Designing a Minibinder for RuvC

The target is RuvC, the bacterial crossover junction endodeoxyribonuclease that cuts Holliday junctions during DNA recombination. The site is mostly helical, with nearby loops and a piece of strand, and it mixes hydrophobic side chains with polar groups and positively charged arginine.

Target sequence: MKSRVLGVDPGSAATGWALVTAEGNRFRVEDSGVVRTPSGERAQRLAVLFKEFSTIVERLKPECAAVESGFFGKNPKSGLSLAESRGVLLAALGLQNISVHSYSPAEVKSAIVGNGRADKQQIVYMVVRLLALSKNPPQDAADAMAIAMTHLQLRKWPGR

Starting binder, 64 residues: MKEELYKMIRNFKSPLYRRVVKEFLEEFFKNPTEENVKKFYELIGGNSKEFIEALKRTYEELSQ

Predicted structure:
Amino acid sequence: MKSRVLGVDPGSAATGWALVTAEGNRFRVEDSGVVRTPSGERAQRLAVLFKEFSTIVERLKPECAAVESGFFGKNPKSGLSLAESRGVLLAALGLQNISVHSYSPAEVKSAIVGNGRADKQQIVYMVVRLLALSKNPPQDAADAMAIAMTHLQLRKWPGR
Amino acid sequence: MKEELYKMIRNFKSPLYRRVVKEFLEEFFKNPTEENVKKFYELIGGNSKEFIEALKRTYEELSQ
């Protein structure tokens, strides 16, 4: 059975996404990208995010989504903006009846590198190797790929 | 020297990480270049000082 997981890296101005499958002991990316909302009023930017992400989910028809959970420890204002974007993504997934699994940044880093404090270069390096990519993806897409692989790795070993 | 490095891989906690490090080590022994050593430093970094030290010794021996 082929597991198709949509990894999602929420961001206030850029949201990464990647559809990743596990085939045997290897991973493969079917499609990936970034939804950018760099300018405009916040409500309008969120509406664009919702519409574009909903279109992507509808096209890809993932089995489930793995979405990075927020981290609010250092900057409450940026954390609020991130939570707004994440909420929009969850609503889009919910309207299409896509089950959602959340992973913290530390959980993703631990699953991919074995170190919850791994830097971005280590994550990109691992993503490129694990998916046999010919060139580096945009950072936000690479993070989404890592999130999807985290779900595939953890879900496979516990069984169901 | 070679066996020591492969044994150290087992100390890494992530199965995905162990697989990638093992693949890189196999590539390194096929073609021990400065560029490939540098990629190992990026991959391993601070995760294992012992691994990096063993890799440096191995590269120096192969370069002599």

The binder meets RuvC mainly through its second and third helices and the loops beside them. Each design below is made from the running best and compared with it. All structures and effects on binding come from computational prediction rather than laboratory measurement.

1. Problem: True or false: L16K with E27I strengthens predicted binding to RuvC? Solution: False; it gets far weaker. Both positions lie in binder helix 2, where L16 rests against target F27, L130 and Q153, and E27 forms a salt bridge with target R129. The variant cannot be placed reliably on the target. Putting a charge into a largely greasy patch and removing an ion pair could both hurt. The starting design remains the running best.

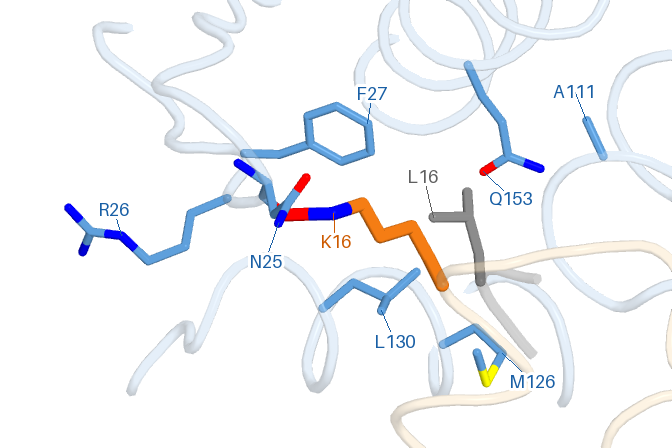
L16K near target F27, L130 and Q153, with the old side chain in gray, the new one in orange and target residues in blue. The close-ups each come from a single predicted structure, whose polar contacts are dashed; the text follows the consensus of the predictions, so the two can differ.

2. Problem: In the model, would Y17L make this binder worse at binding RuvC or better? Solution: Neither. In helix 2, leucine touches target V113 and M126 just as tyrosine does, suggesting that this spot accepts a hydrophobic side chain without a ring. Elsewhere, binder E42 loses contact with target Y125, and binder N47 loses its hydrogen bond to target N115. The substitution is not kept.

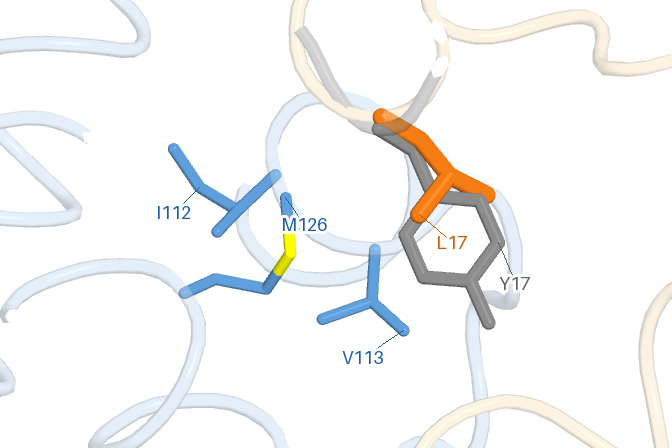
Y17L beside target I112, V113 and M126.

3. Problem: A quick check on L16A: gain, loss or wash? Solution: A predicted loss. Alanine removes most of the side chain that meets target F27, L130 and Q153, and the binder's position becomes uncertain. Because this substitution comes alone and adds no charge, it suggests that position 16 needs bulk to fill its patch. Leucine stays.

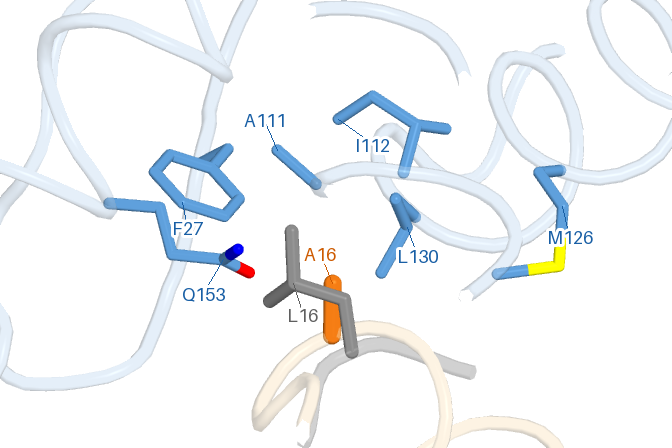
L16A with target F27, I112, L130 and Q153.

4. Problem: What do R19T and E27T together do to predicted affinity? Solution: They reduce it. From helix 2, R19 hydrogen bonds to the backbone of target N25, despite lying near the like charge of target R26, while E27 pairs with target R129. Neither threonine keeps a steady contact. Losing two polar links may outweigh any relief from repulsion, and threonine is also a poor helix former. The pair is dropped.

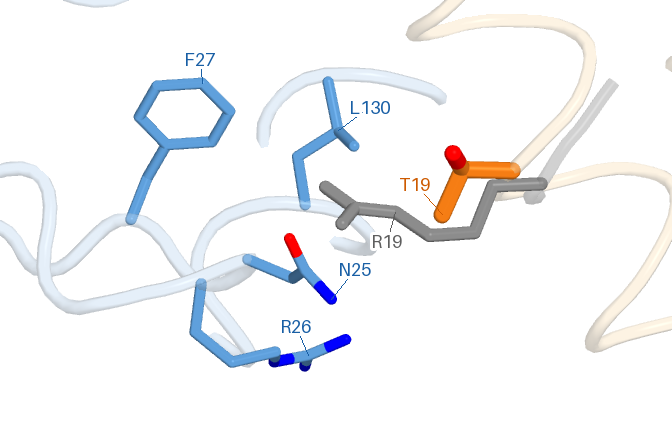
R19T near target N25, R26 and F27.

5. Problem: Gain, loss or no change from S14G with E27V? Solution: A computed loss. S14, in the loop before binder helix 2, hydrogen bonds to the backbone of target A111. Glycine has no hydroxyl to offer and only grazes target S110 and G114. Valine at 27 gives up the salt bridge to target R129 and finds no replacement. Either change could be responsible, and neither is kept.

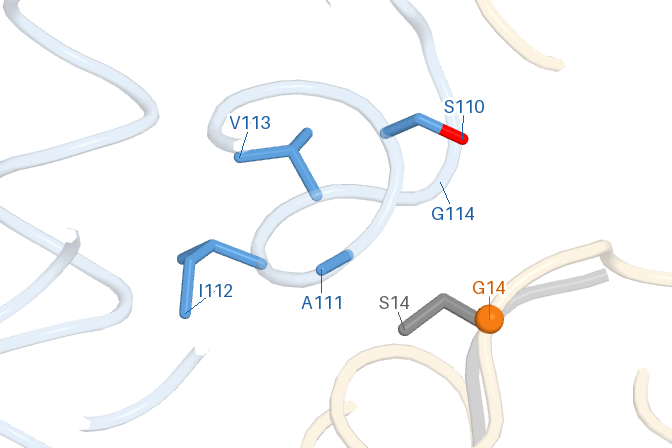
S14G alongside the target stretch from S110 to G114.

6. Problem: True or false: L16Y strengthens modelled binding? Solution: True, it improves. Tyrosine retains leucine's contacts with target F27, L130 and Q153, reaches target I112 and M149, and hydrogen bonds to the M149 backbone. The ring appears to fill the patch more completely while delivering a hydroxyl to a polar partner. The gain comes even though binder E42 loses contact with target Y125. This design becomes the running best.

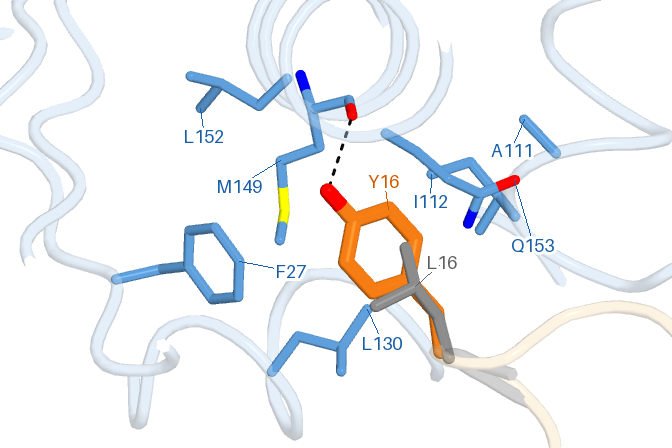
L16Y among target F27, I112, L130, M149 and Q153.

7. Problem: Hypothetically, would Y16I with Y17F make this binder worse at binding the target or better? Solution: Worse, the model predicts. Isoleucine at 16 still meets target I112, L130 and Q153, but loses target F27 and M149, including the backbone hydrogen bond. Phenylalanine at 17 preserves the contacts with target V113 and M126. That points to position 16 as the likelier cause, though the pair does not isolate it. Both tyrosines stay in the running best.

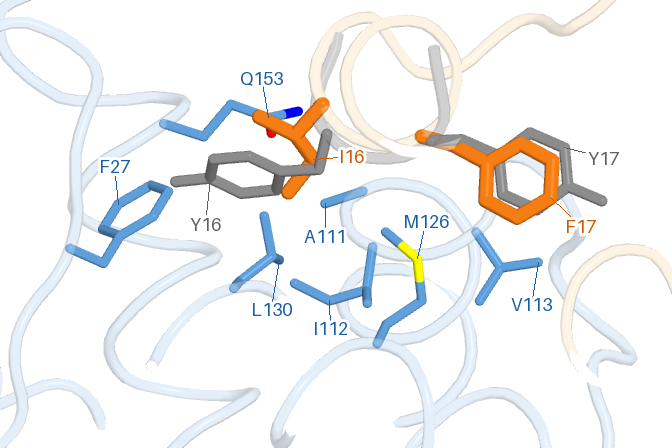
Y16I and Y17F with target F27, I112, V113, M126, L130 and Q153.

8. Problem: A quick check on V20W: gain, loss or wash? Solution: A large predicted loss. V20 sits on the contact face of helix 2, against target M126, R129 and L130. With tryptophan there, no dependable binding arrangement emerges. A space suited to valine probably cannot take a double ring without pushing the helix away. Valine is retained.

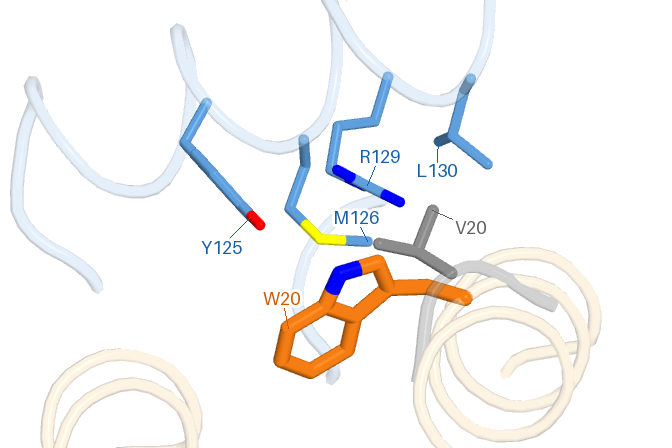
V20W facing target Y125, M126, R129 and L130.

9. Problem: What happens to expected affinity with P15S and V20Y? Solution: It falls sharply. P15, at the start of helix 2, only brushes target Q153, whereas V20 nestles against target M126, R129 and L130. The variant has no trustworthy placement. Crowding at 20 would fit the tryptophan result, although replacing proline may also alter the start of the helix. Neither substitution carries forward.

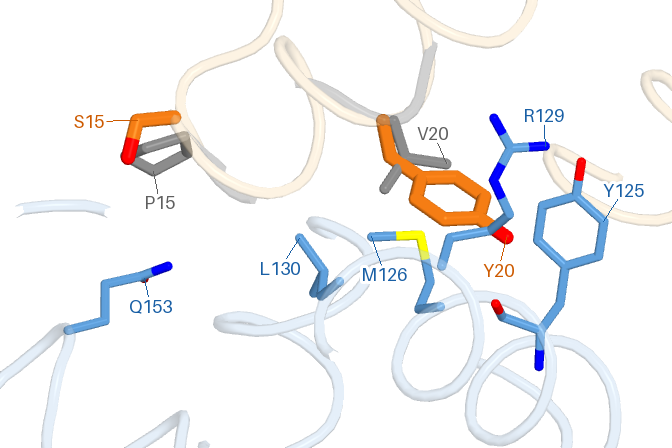
V20Y and P15S laid onto the earlier design's pose, with target Y125, M126, R129, L130 and Q153.

10. Problem: Gain, loss or no change from G45Y? Solution: Essentially no change in predicted binding. This binder loop glycine lightly touches target Q122, and tyrosine finds no lasting partner, so the added ring apparently goes unused. Contacts appear elsewhere, between binder F40 and target Y125 and between binder L43 and target Q122, but bring no clear benefit. Glycine stays.

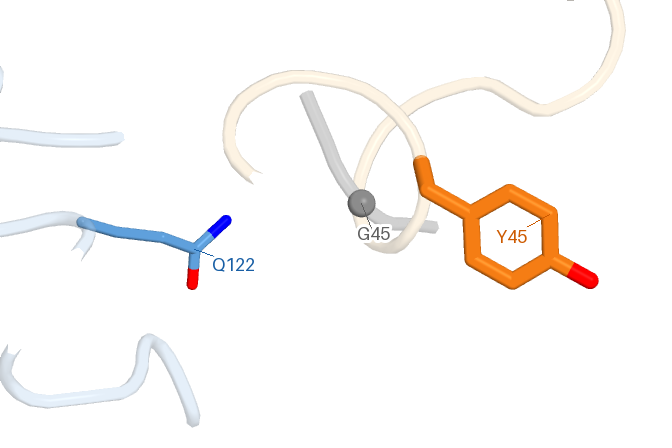
G45Y near target Q122.

11. Problem: True or false: F24D with A54I strengthens computed binding? Solution: True, it improves. In the running best, F24 of helix 2 only skims target R129. Aspartate forms a salt bridge with that arginine and a hydrogen bond to target Y125, while binder E27 loses its own bridge to R129. Position 54, in helix 4, has no steady target contact before or after. The new polar links are the visible explanation, but I54 could contribute through the binder's fold. Both substitutions join L16Y in the running best.

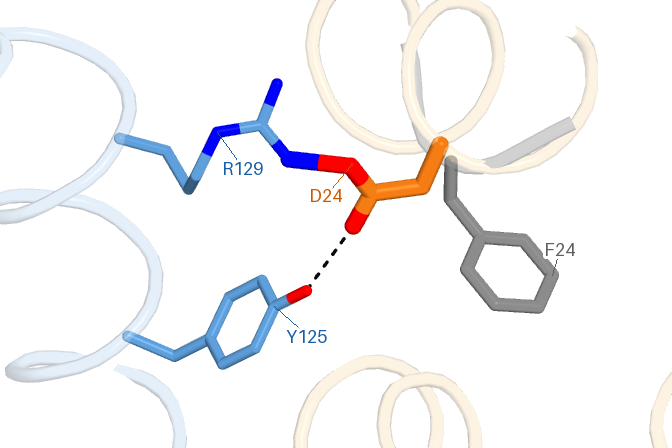
F24D with target Y125 and R129.

12. Problem: Would Y17F with E23M leave this binder worse at binding RuvC or better? Solution: Better, by prediction. F17 keeps the contacts with target V113 and M126, while M23, also in helix 2, trades a salt bridge with target R129 for a glancing touch. Binder E27 regains its bridge to R129, binder V20 and D24 settle against target Y125, and binder N47 loses its hydrogen bond to target N115. Removing one of three nearby acids may ease repulsion, or phenylalanine may better suit its greasy neighbours. The effects cannot be separated, and both substitutions enter the running best.

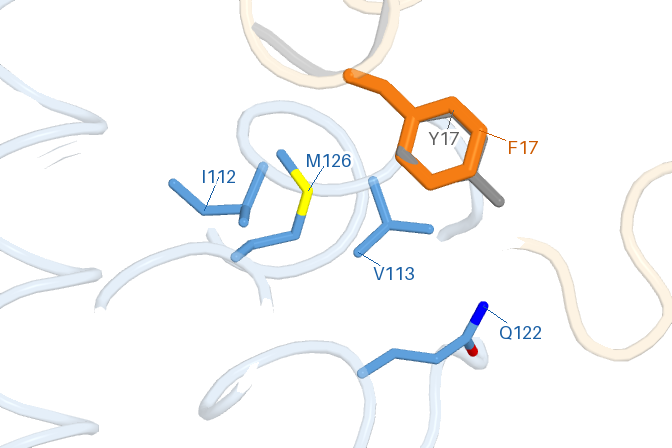
Y17F beside target I112, V113, Q122 and M126.

13. Problem: A quick check on M8I with E42F: gain, loss or wash? Solution: A wash in the model. Position 8, in helix 1, holds no steady target contact with either side chain. In helix 3, E42 lies against target Y125, and phenylalanine extends that contact to target Q121 and Q122. Binder L43, however, loses touch with target M126, which may cancel the benefit. The running best is unchanged.

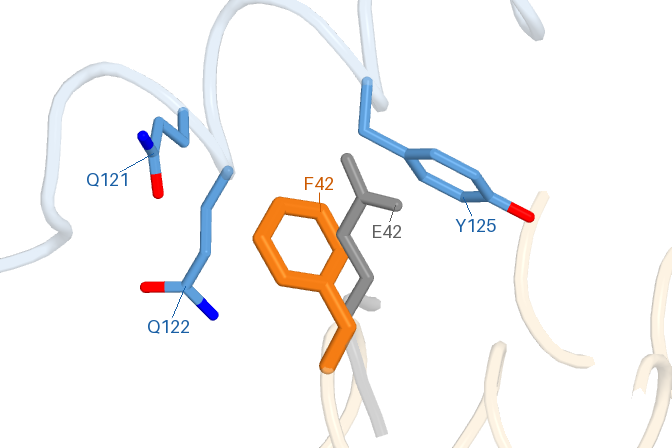
E42F near target Q121, Q122 and Y125.

14. Problem: What do S14Q and K39I do to predicted affinity? Solution: They reduce it. In the running best, S14 hydrogen bonds to the backbones of target A111 and I112 and touches V113. Glutamine, perhaps too long for that geometry, meets target G114 instead. In helix 3, isoleucine at 39 makes fuller contact with target Y125 than lysine does, but binder E42 loses its own contact there. The missing hydrogen bonds are a plausible cause, and the pair is set aside.

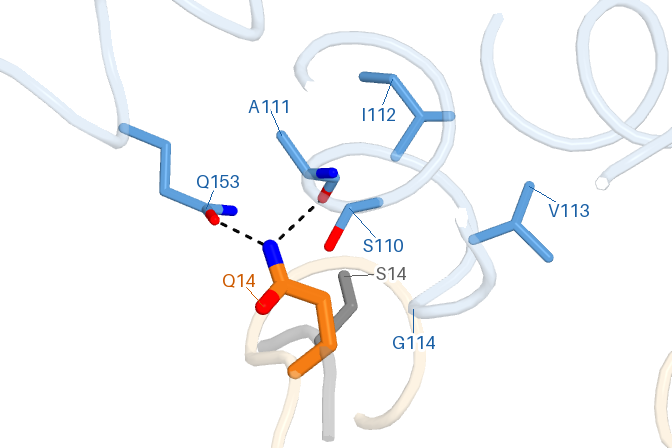
S14Q with target A111, I112, V113 and G114.

15. Problem: Gain, loss or no change from N11G? Solution: No appreciable change in modelled binding. Position 11 lies in helix 1, and neither asparagine nor glycine engages the target steadily. Glycine can loosen a helix, but no such cost is evident here. Asparagine stays.

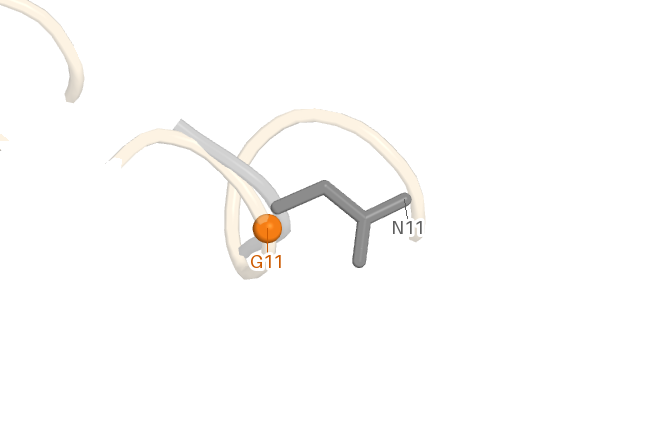
N11G, with no target residue close enough to be drawn.

16. Problem: True or false: N47D strengthens predicted binding? Solution: False; it is essentially unchanged. In the loop after binder helix 3, N47 makes only faint contact with target V113, N115 and Q122. Aspartate hydrogen bonds to both N115 and Q122, so the contacts alone do not explain the flat result. The new bonds may merely repay the cost of taking a charged group away from water. The substitution is not adopted.

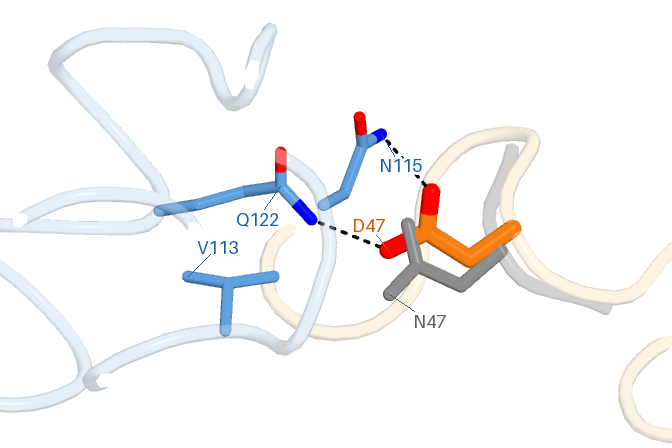
N47D near target V113, N115 and Q122.

17. Problem: Hypothetically, would F17M with E27Q loosen this binder's hold on the target or tighten it? Solution: The hold is predicted to loosen. Methionine still reaches target V113 and M126, though a flexible chain may fit less snugly than a ring. Neutral glutamine at 27 reduces the salt bridge with target R129 to a light touch, and binder E42 loses contact with target Y125. The lost charge is a reasonable suspect, but it is not tested alone. F17 and E27 remain.

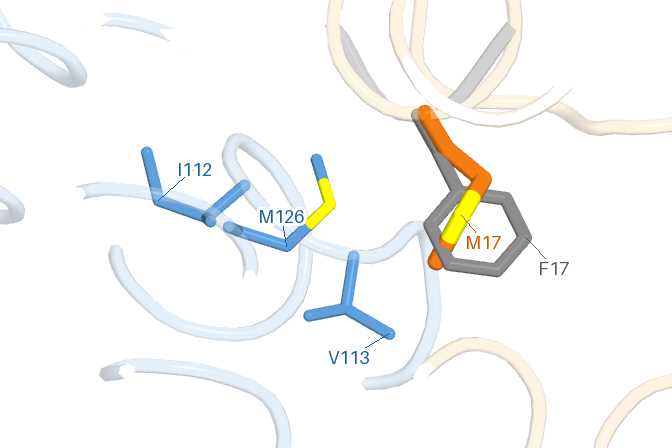
F17M beside target I112, V113 and M126.

18. Problem: A quick check on S14Y with E27Q: gain, loss or wash? Solution: A large predicted loss. Tyrosine at 14 touches target S110, A111, Q153 and L154 but lacks serine's backbone hydrogen bonds, and Q27 lets go of target R129. The disturbance spreads: binder Y16 loses target I112 and its hydrogen bond to M149, while binder V20 loses target Y125. New links from binder P15 and Y16 to target Q153, and from binder E42 to target Q122, do not compensate. The bulky ring may be shifting helix 2 out of place. The pair is dropped.

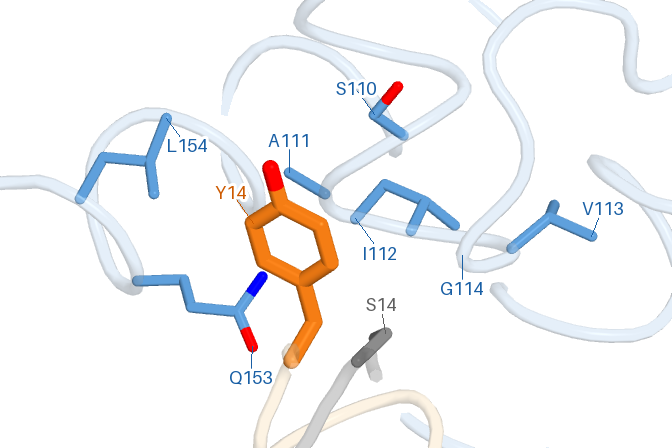
S14Y among target S110, A111, I112, Q153 and L154.

19. Problem: What do S14I and V20Y do to expected affinity? Solution: They reduce it greatly. Isoleucine lacks the hydroxyl that S14 offers to target A111 and I112, and tyrosine puts a large ring where V20 fits against target Y125, M126, R129 and L130. The model cannot place this variant with confidence. The outcome agrees with the other designs that alter these positions, though their shares are unknown. Neither substitution is kept.

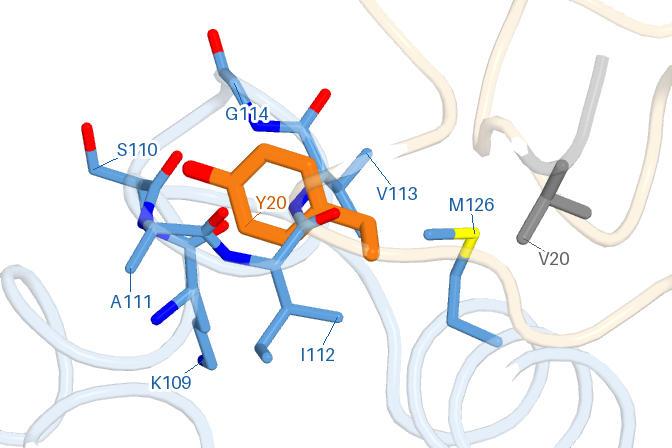
V20Y laid onto the earlier design's pose, with target K109 through G114 and M126.

The overall best is design 12, which carries L16Y, Y17F, E23M, F24D and A54I. It is predicted to bind far better than the starting design, and its interface is modelled with confidence.

Final sequence: MKEELYKMIRNFKSPYFRRVVKMDLEEFFKNPTEENVKKFYELIGGNSKEFIEILKRTYEELSQ

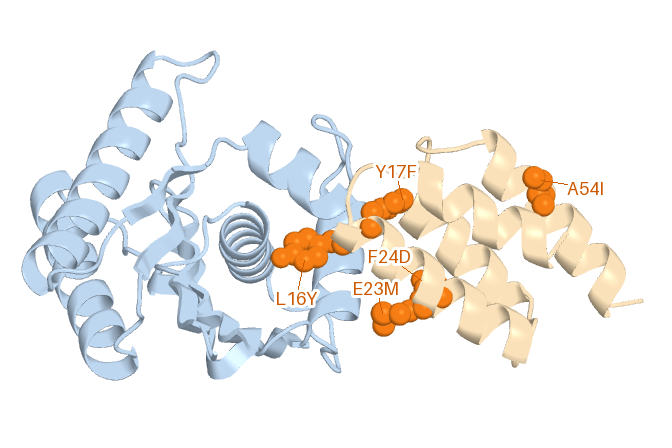
The whole final complex, with the target in pale blue, the binder in pale orange and side chains that differ from the start as orange spheres.

What does RuvC want from a binder? The predictions favor an interface built on binder helix 2, with side chains sized to each patch. Position 16 does best as tyrosine, which lies among target F27, I112, L130, M149 and Q153 and hydrogen bonds to the M149 backbone. Position 17 suits a hydrophobic residue against target V113 and M126, with phenylalanine in the best design. Position 20 favors compact valine. From helix 3, E42 and L43 lend support against target Y125, and L43 also touches target M126 and makes a backbone hydrogen bond to target Q122.

Around that core, the predictions favor serine at binder position 14 for the backbone of target A111 and I112, arginine at 19 for the backbone of target N25, and acids at 24 and 27 for target R129. These polar preferences are less certain because they all come from paired substitutions.

The changes to avoid, on these predictions, are large aromatics at 20, a small or positively charged residue at 16, and probably any loss of the serine at 14 or the negative charge at 27. Extra bulk or hydrogen bonds at binder positions 42, 45 and 47 bring no clear predicted gain in the designs tried.